# Designing a nanobody against a Duncaniella nucleotidyltransferase domain

How does a binder cover exposed oily side chains when charged groups sit right beside them? Burying the first is usually favorable, while burying the second costs energy unless they find partners. A largely helical site on a nucleotidyltransferase domain-containing protein from Duncaniella poses this problem.

The target sequence is: MDTINVINLIIREASRLLPKGAKVILFGSRARGTAQENSDWDILILLNKEKRTVEDLDDYGFPFRQLGWDINQEINPIVSTFRDMASGKHSNPLYYNIANEGITIWG

The starting binder, a 117-residue nanobody, is: QVQLVESGGGLVQAGDSLRLSCAASGRTFDLLFAGWFRQAPGKERERVASIRWRSGITDYADSVKGRFTISRDNAKRTLYLQMNTLKPEDTAVYYCAATDETFKEYWGQGTQVTVSS

Folding the sequences together gives this model.
């Protein structure tokens, strides 16, 4: 399955289930253009709320893991909030890298 | 480190039932997602069933809907697959997989299920 097809499937899933104000950001090797055929799909899902809950992992993370399972791709969803990303909580290197190299693919 | 160990596979006849178990061992952690997968010779691996660990919400492949039931026992940290009305087409190596709270994915080694007519 090629890169364009996987991105389109992620966008379709995001359109189906993410709440108003959410955003999906592709990061990692797929965003940098250095990915190999078997590279993971790293995505950050940003929710427009104060604090992520465990229910948010079920509602907004699980469907992307399951999509990956169904298409034989490793899709690694991270669910967070705009507040947590903006704060850079404890100088989080992940959020720094995403801010510099991430590609918003939905929202 | 977490390890997943499947058990319960074997040789059965069409129409029989079989229950697979997948035990998570090692460090205790919260599972988020879990599932059963199967791969027959010459075919791609397919998802059979999945479960959201905390809520218990399940999803099934069309080919097994109504015959297979995924469940979990949180106290035992064990995933189950009850397979009823087995058909020769269900013959495959069955794998369990789980996702932890950091979204890391773990896979078992697989257990063979063979259904003869």
């Amino acid at each position: 399955m090629d890169t364009i097809n996987v991105i389109n499937l992620i966008i379709r899933e995001a359109s189906r289930l993410l709440p108003k104000g959410a955003k999906v950001i592709l990061f990692g090797s797929r965003a940098r253009g250095t990915a190999q055929e078997n590279s993971d799909w790293d995505i950050l899902i940003l929710l427009n709320k104060e604090k992520r809950t465990v229910e948010d992992l079920d509602d907004y993370g699980f469907p992307f893991r399951q999509l990956g399972w169904d298409i034989n791709q490793e899709i690694n969803p991270i669910v967070s909030t705009f507040r947590d990303m903006a704060s850079g909580k404890h100088s989080n290197p992940l959020y720094y890298n995403i801010a510099n190299e991430g590609i918003t693919i939905w929202g | 480190q977490v390890q997943l160990v499947e058990s319960g596979g074997g040789l059965v006849q069409a129409g029989d039932s079989l229950r697979l178990s997948c035990a998570a061992s090692g460090r205790t952690f919260d599972l988020l997602f879990a599932g059963w997968f199967r791969q027959a010779p010459g075919k791609e691996r397919e998802r059979v069933a999945s479960i959201r660990w905390r809520s218990g919400i399940t999803d099934y492949a069309d080919s097994v809907k109504g015959r297979f039931t995924i469940s979990r026992d949180n106290a035992k940290r064990t995933l189950y697959l009850q397979m009823n009305t087995l058909k020769p087409e269900d013959t495959a190596v069955y794998y369990c997989a789980a996702t932890d709270e950091t979204f890391k994915e773990y896979w078992g080694q697989g257990t063979q299920v063979t259904v003869s007519s």

Numbering runs sequentially along each chain and follows no antibody scheme. Every structure and binding outcome here is computed, not measured.

At the start, the binder's three variable loops, CDR1, CDR2 and CDR3, meet a patch around target Leu57, Phe62 and Arg65, while its framework reaches target Gln66, Trp69, Asp70 and Asn72. Each trial alters the best design so far and is compared with it.

Trial 1. Is changing binder Phe103 to Met a gain, a loss or neutral for binding? Prediction: a gain, and the change is kept. This CDR3 residue stops touching target Leu57 and Ile78 but retains its contact with target Pro77 and its backbone hydrogen bond to target Arg65. A flexible chain may settle here more easily than a rigid ring, though the contacts alone do not explain the gain.

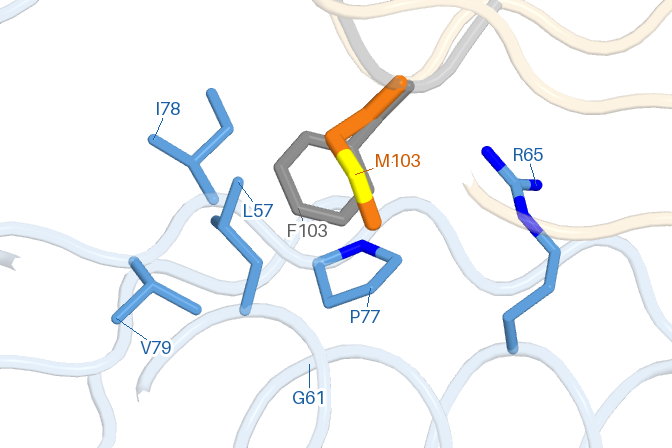
Binder Phe103 to Met near target Arg65 and Pro77, with the old side chain gray, the new one orange and target residues blue. The close-ups each come from a single predicted structure, whose polar contacts are dashed; some don't hold up in repeat predictions, and the text doesn't count them.

Trial 2. What is the expected outcome of changing binder Arg52 to Leu and Ile57 to Arg, both in CDR2? Prediction: improved binding, and both carry forward. Leu52 gives up a hydrogen bond to the backbone of target Asp58 but still rests against that residue and target Phe62. Binder Arg57, like its predecessor, makes no lasting contact. Leucine may suit the neighboring ring, but neither change is tested alone.

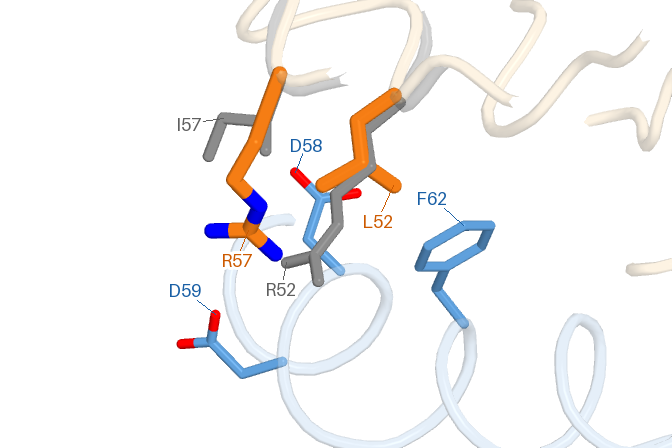
Binder Arg52 to Leu and Ile57 to Arg, with target Asp58, Asp59 and Phe62.

Trial 3. Can you tell whether changing binder Leu32 to Arg and Phe33 to Leu damages the interface? Prediction: yes, binding likely suffers. Both CDR1 residues leave target Leu57. Arg32 forms a salt bridge with target Asp58, while Leu33 shifts toward target Gln66 and Trp69. Elsewhere, hydrogen bonds to target Arg65 and Asn72 disappear, perhaps outweighing the new contacts.

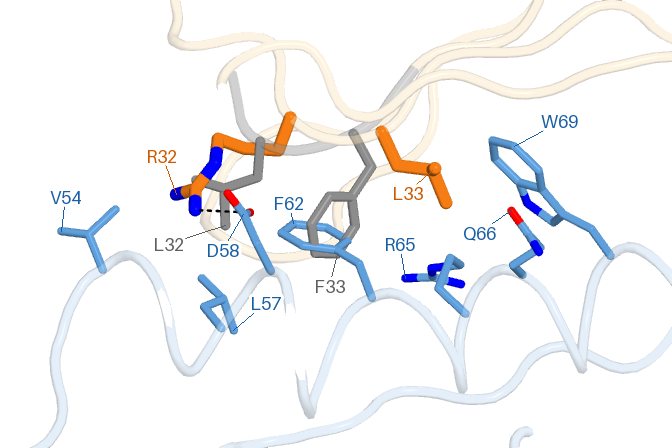
Binder Leu32 to Arg and Phe33 to Leu, with target Leu57, Asp58, Phe62 and Trp69.

Trial 4. Does changing binder Leu32 to Phe impair binding? Prediction: yes, binding is impaired. The ring touches only target Leu57, as leucine does. Meanwhile, binder Phe33 loses contact with that residue, and binder Thr99 loses its hydrogen bond to target Arg65. The extra bulk seems to disturb its neighbors without finding a new partner.

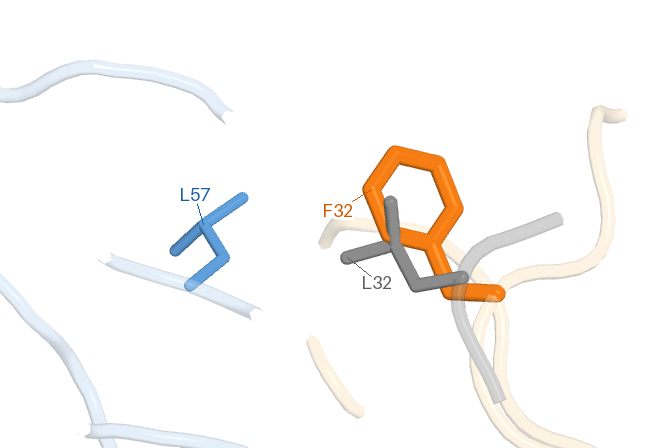
Binder Leu32 to Phe beside target Leu57.

Trial 5. Does changing binder Phe33 to Tyr and Asp59 to Asn make it less effective? Prediction: yes, far less effective. Beforehand, Phe33 lies against target Leu57, Gly61, Phe62 and Arg65, and Asp59 in CDR2 grazes target Gln66. The variant cannot be placed reliably, so its contacts are unknown. Burying tyrosine's hydroxyl without a partner is one possible cost.

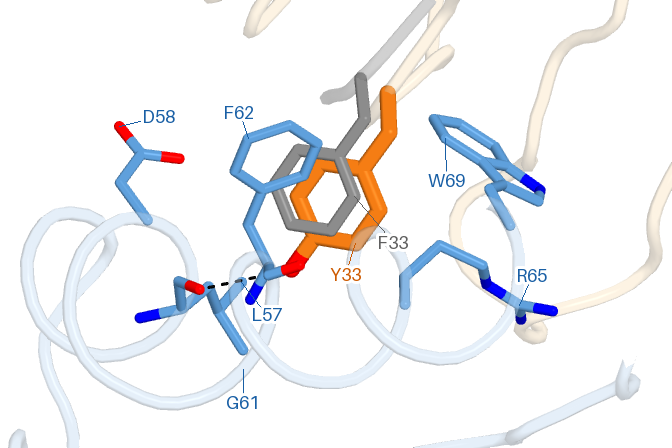
Binder Phe33 to Tyr among target Leu57, Gly61, Phe62 and Arg65.

Trial 6. Does changing binder Phe33 to Leu alone improve complementarity? Prediction: no, binding worsens sharply. Leucine reaches target Trp69 but releases target Leu57 and Gly61, and hydrogen bonds to target Arg65 and Asn72 again vanish. This isolated change suggests that the broad, flat ring supplies something that oiliness alone cannot.

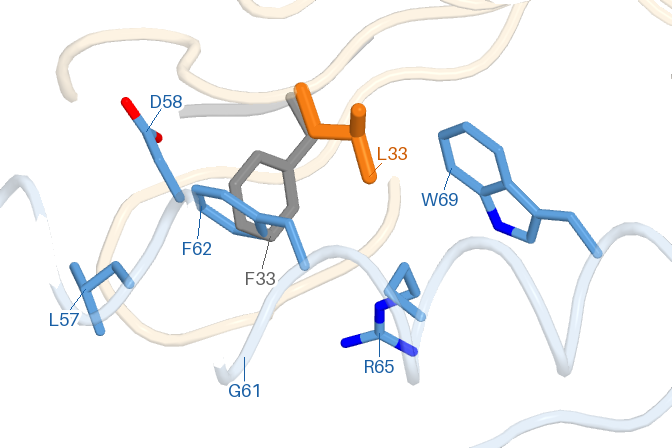
Binder Phe33 to Leu among target Leu57, Gly61, Phe62 and Trp69.

Trial 7. Would you label binder Leu52 to Glu with Asp59 to Glu a gain, a loss or neutral? Prediction: a large loss. Leu52 sits against target Asp58 and Phe62, so a glutamate there plausibly faces both a repelling charge and a ring that cannot solvate it. No dependable model of the complex is available to check this.

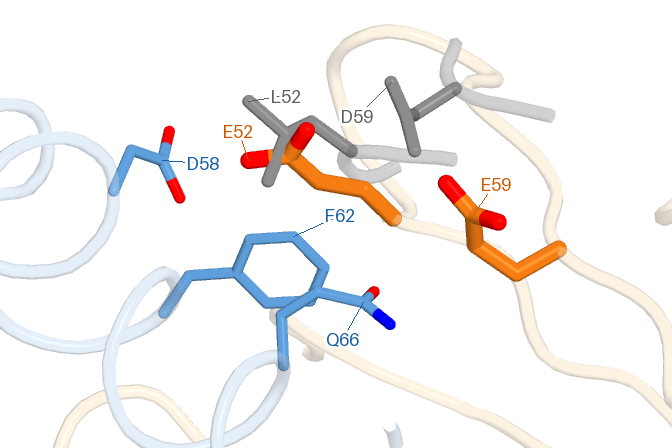
Binder Leu52 to Glu and Asp59 to Glu, with target Asp58, Phe62 and Gln66.

Trial 8. What should we expect from binder Phe33 to Met, Ala34 to Val and Arg57 to Gln? Prediction: greatly diminished binding. Of the original residues, Phe33 has extensive contacts, Ala34 only brushes target Trp69, and Arg57 has no steady partner. Losing the ring is a reasonable suspect, but the variant's position on the target is uncertain.

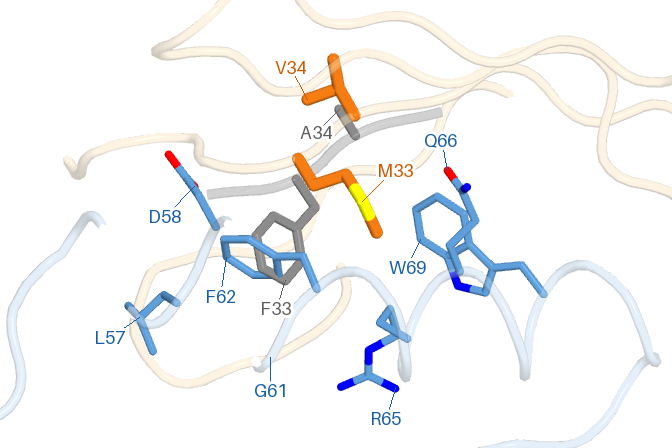
Binder Phe33 to Met and Ala34 to Val, with target Phe62, Arg65 and Trp69.

Trial 9. Would you say that binder Leu32 to Lys, Ala34 to Gln and Leu52 to Phe damage the interface? Prediction: yes, binding likely suffers badly. A charge replaces the leucine touching target Leu57, and larger side chains arrive near target Trp69 and Phe62. With no trustworthy arrangement of the two proteins, the cause remains unresolved.

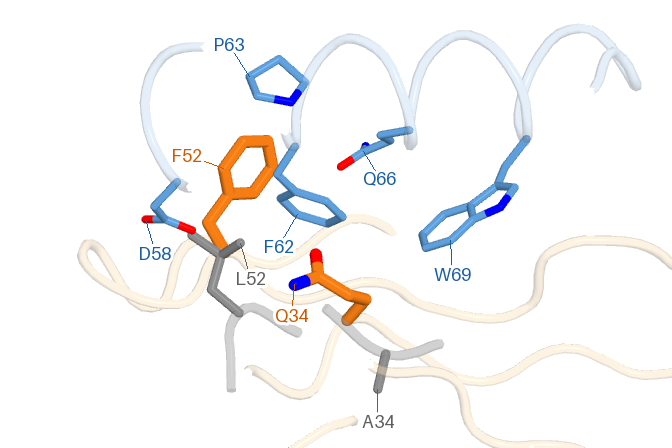
Binder Leu52 to Phe and Ala34 to Gln, with target Asp58, Phe62 and Trp69.

Trial 10. Do binder Ala34 to Pro and Asp59 to Ser impair binding? Prediction: yes, severely. The original residues only skim target Trp69 and Gln66, and the new contacts cannot be established. Proline restricts the backbone and removes an amide hydrogen, so the damage may lie in the binder's own shape.

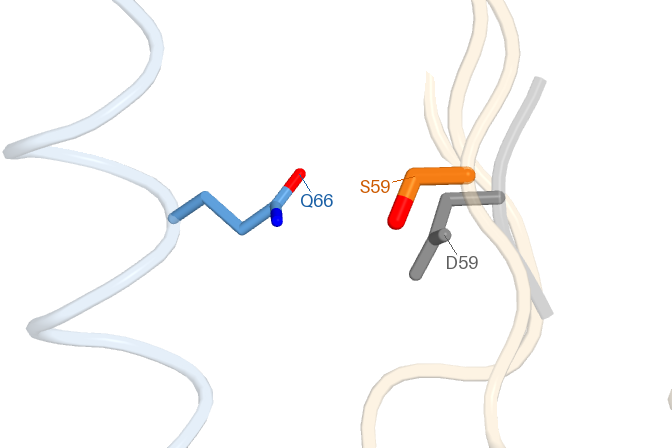
Binder Asp59 to Ser near target Gln66.

Trial 11. Do binder Ser50 to Ile and Asp59 to His render it less effective? Prediction: yes, much less effective. Ser50 in CDR2 hydrogen-bonds to target Gln66, which isoleucine's side chain cannot do, and histidine adds bulk nearby. The pair may crowd a polar spot, although no reliable bound structure emerges to confirm it.

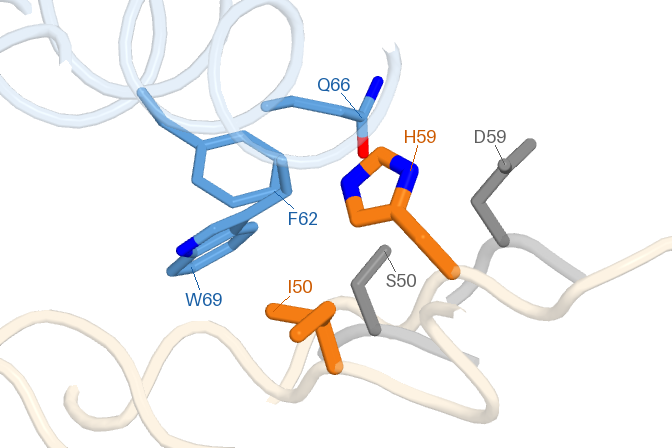
Binder Ser50 to Ile and Asp59 to His, with target Phe62, Gln66 and Trp69.

Trial 12. Do binder Arg54 to His and Thr99 to Leu improve the fit? Prediction: no, binding worsens greatly. Arg54 in CDR2 leans on target Val54 and forms a salt bridge with target Glu55, while Thr99 in CDR3 hydrogen-bonds to target Arg65. A shorter, mostly neutral histidine and a nonpolar leucine probably forfeit both polar links, but the new geometry is unclear.

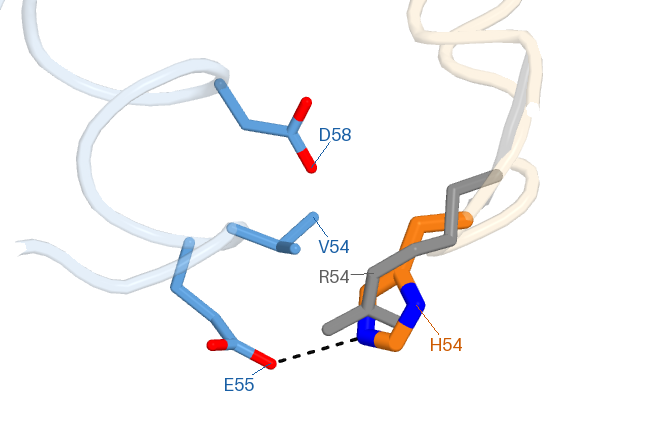
Binder Arg54 to His near target Val54, Glu55 and Asp58.

Trial 13. Is binder Phe33 to Val with Ala34 to Ser a gain, a loss or neutral? Prediction: a large loss. Valine is probably too short to span target Leu57 to Arg65 as the ring does. That agrees with trial 6, though serine may contribute and the complex is too uncertain to inspect.

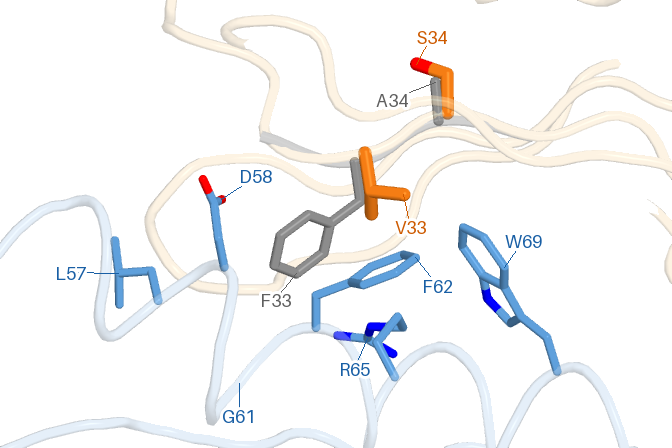
Binder Phe33 to Val and Ala34 to Ser, with target Leu57, Phe62, Arg65 and Trp69.

Trial 14. What is the expected outcome of binder Ala34 to Met, Leu52 to Tyr and Thr99 to Val? Prediction: improved binding, and all three join the best design so far. Val99 trades a hydrogen bond to target Arg65 for contact with target Phe62 and Trp69. Tyr52 still covers target Asp58 and Phe62, and Met34 has no steady contact. Binder Phe33 stays on target Phe62 but exchanges its other partners for target Gln66 and Trp69. Better coverage of the target's two rings may explain the joint gain.

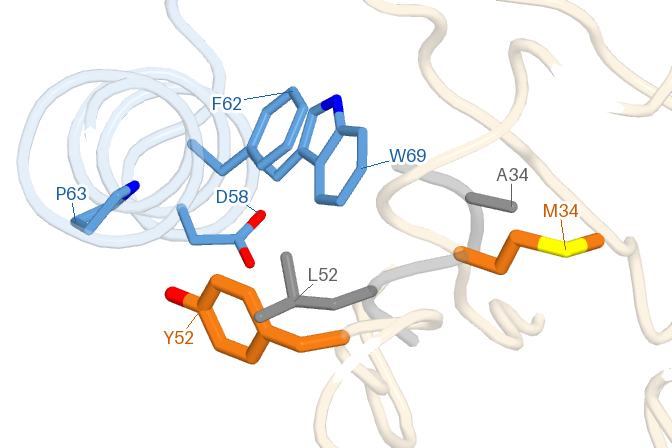
Binder Leu52 to Tyr and Ala34 to Met, with target Asp58, Phe62 and Trp69.

Trial 15. Can you tell whether binder Phe33 to Leu and Tyr52 to Leu damage the interface? Prediction: yes, binding likely suffers greatly. Leu52 keeps tyrosine's partners, but Leu33 no longer reaches target Gln66, and binder Asp59 loses a hydrogen bond to that same residue. New salt bridges to target Glu55 and target Asp59 apparently cannot make up for removing both rings.

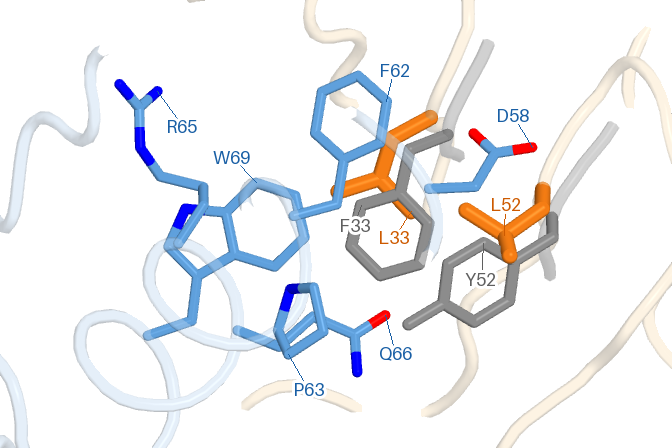
Binder Phe33 to Leu and Tyr52 to Leu, with target Asp58, Phe62, Gln66 and Trp69.

Trial 16. Do binder Met34 to Trp and Val99 to Ile impair binding? Prediction: no, they improve it, and both are kept. Ile99 holds target Phe62 and Trp69 and also reaches target Arg65, suggesting that its extra carbon fills spare room. Binder Arg54 regains its salt bridge with target Glu55. Trp34 makes no lasting target contact, so any benefit from it is presumably indirect.

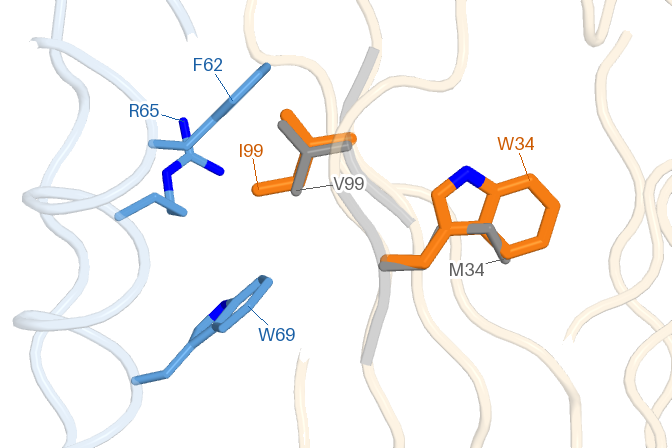
Binder Val99 to Ile and Met34 to Trp, with target Phe62, Arg65 and Trp69.

Trial 17. Do binder Trp34 to Met, Ser55 to Thr and Glu101 to Leu make it less effective? Prediction: yes, far less effective. Neither Trp34 nor Ser55 in CDR2 steadily touches the target, and Glu101 in CDR3 only grazes target Arg52, Val54 and Leu57. The variant has no dependable placement, and these sparse contacts do not explain the loss.

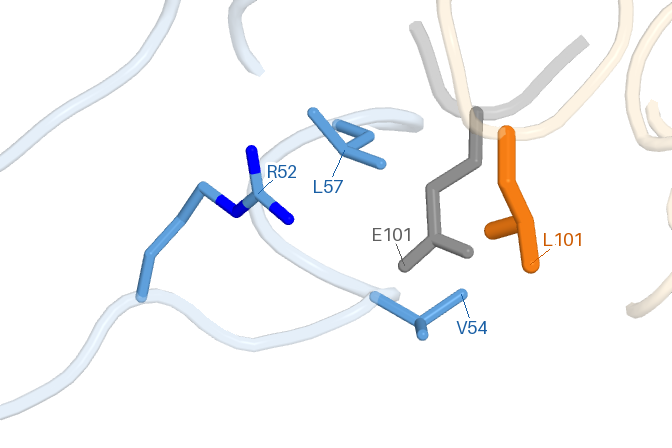
Binder Glu101 to Leu near target Arg52, Val54 and Leu57.

Trial 18. Do binder Leu32 to Arg and Tyr52 to Leu improve complementarity? Prediction: no, binding worsens. Arg32 retains contact with target Val54 and Phe62 and adds a salt bridge to target Asp58. Leu52 keeps the same partners, while binder Arg54 slips off target Val54. The charge pair may not repay the cost of shedding water and losing tyrosine's broad surface.

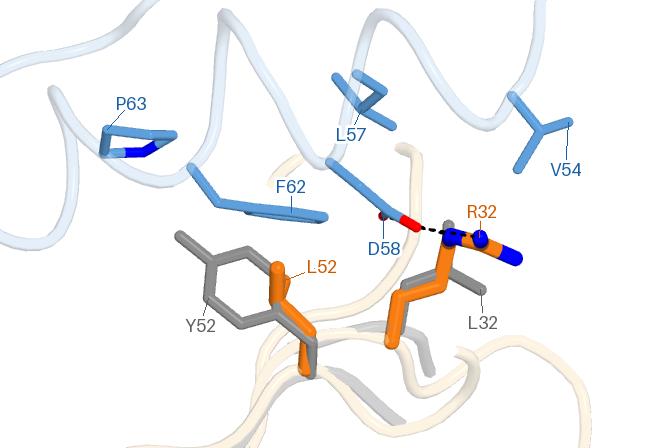
Binder Leu32 to Arg and Tyr52 to Leu, with target Val54, Asp58 and Phe62.

The best design overall comes from trial 16 and is predicted to bind far better than the start, with a confidently modelled interface. Its net changes are Ala34 to Trp, Arg52 to Tyr, Ile57 to Arg, Thr99 to Ile and Phe103 to Met.

Its sequence is: QVQLVESGGGLVQAGDSLRLSCAASGRTFDLLFWGWFRQAPGKERERVASIYWRSGRTDYADSVKGRFTISRDNAKRTLYLQMNTLKPEDTAVYYCAAIDETMKEYWGQGTQVTVSS

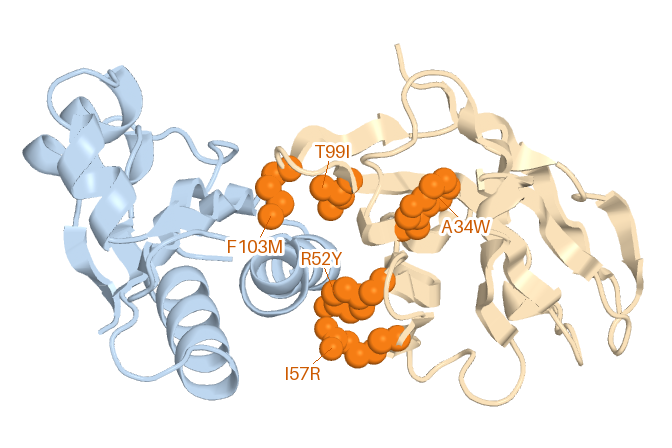
The final complex, with the target pale blue, the binder pale orange and side chains that differ from the start as orange spheres.

What does this target want from a binder? The predictions favor nonpolar cover over target Phe62 and Trp69. On the binder, that means phenylalanine at 33, leucine at 32, a branched isoleucine at 99, a flexible methionine at 103 and tyrosine at 52. Single changes support the choices at 32, 33 and 103, whereas those at 52 and 99, like binder Trp34 and Arg57, succeed only as parts of combinations.

Around this core, the favored design supplies polar partners. Binder Ser50 and Asp59 hydrogen-bond to target Gln66, and binder Glu44 to target Asn72. Binder Arg47, Arg54 and Glu105 form salt bridges with target Asp70, Glu55 and Arg65, respectively.

The predictions disfavor replacing binder Phe33 or enlarging binder Leu32. Combined changes also caution against an acid at binder position 52, proline at 34, and disturbing the partners of target Gln66. An added salt bridge is no assurance of better predicted binding when the nonpolar core gives up its fit.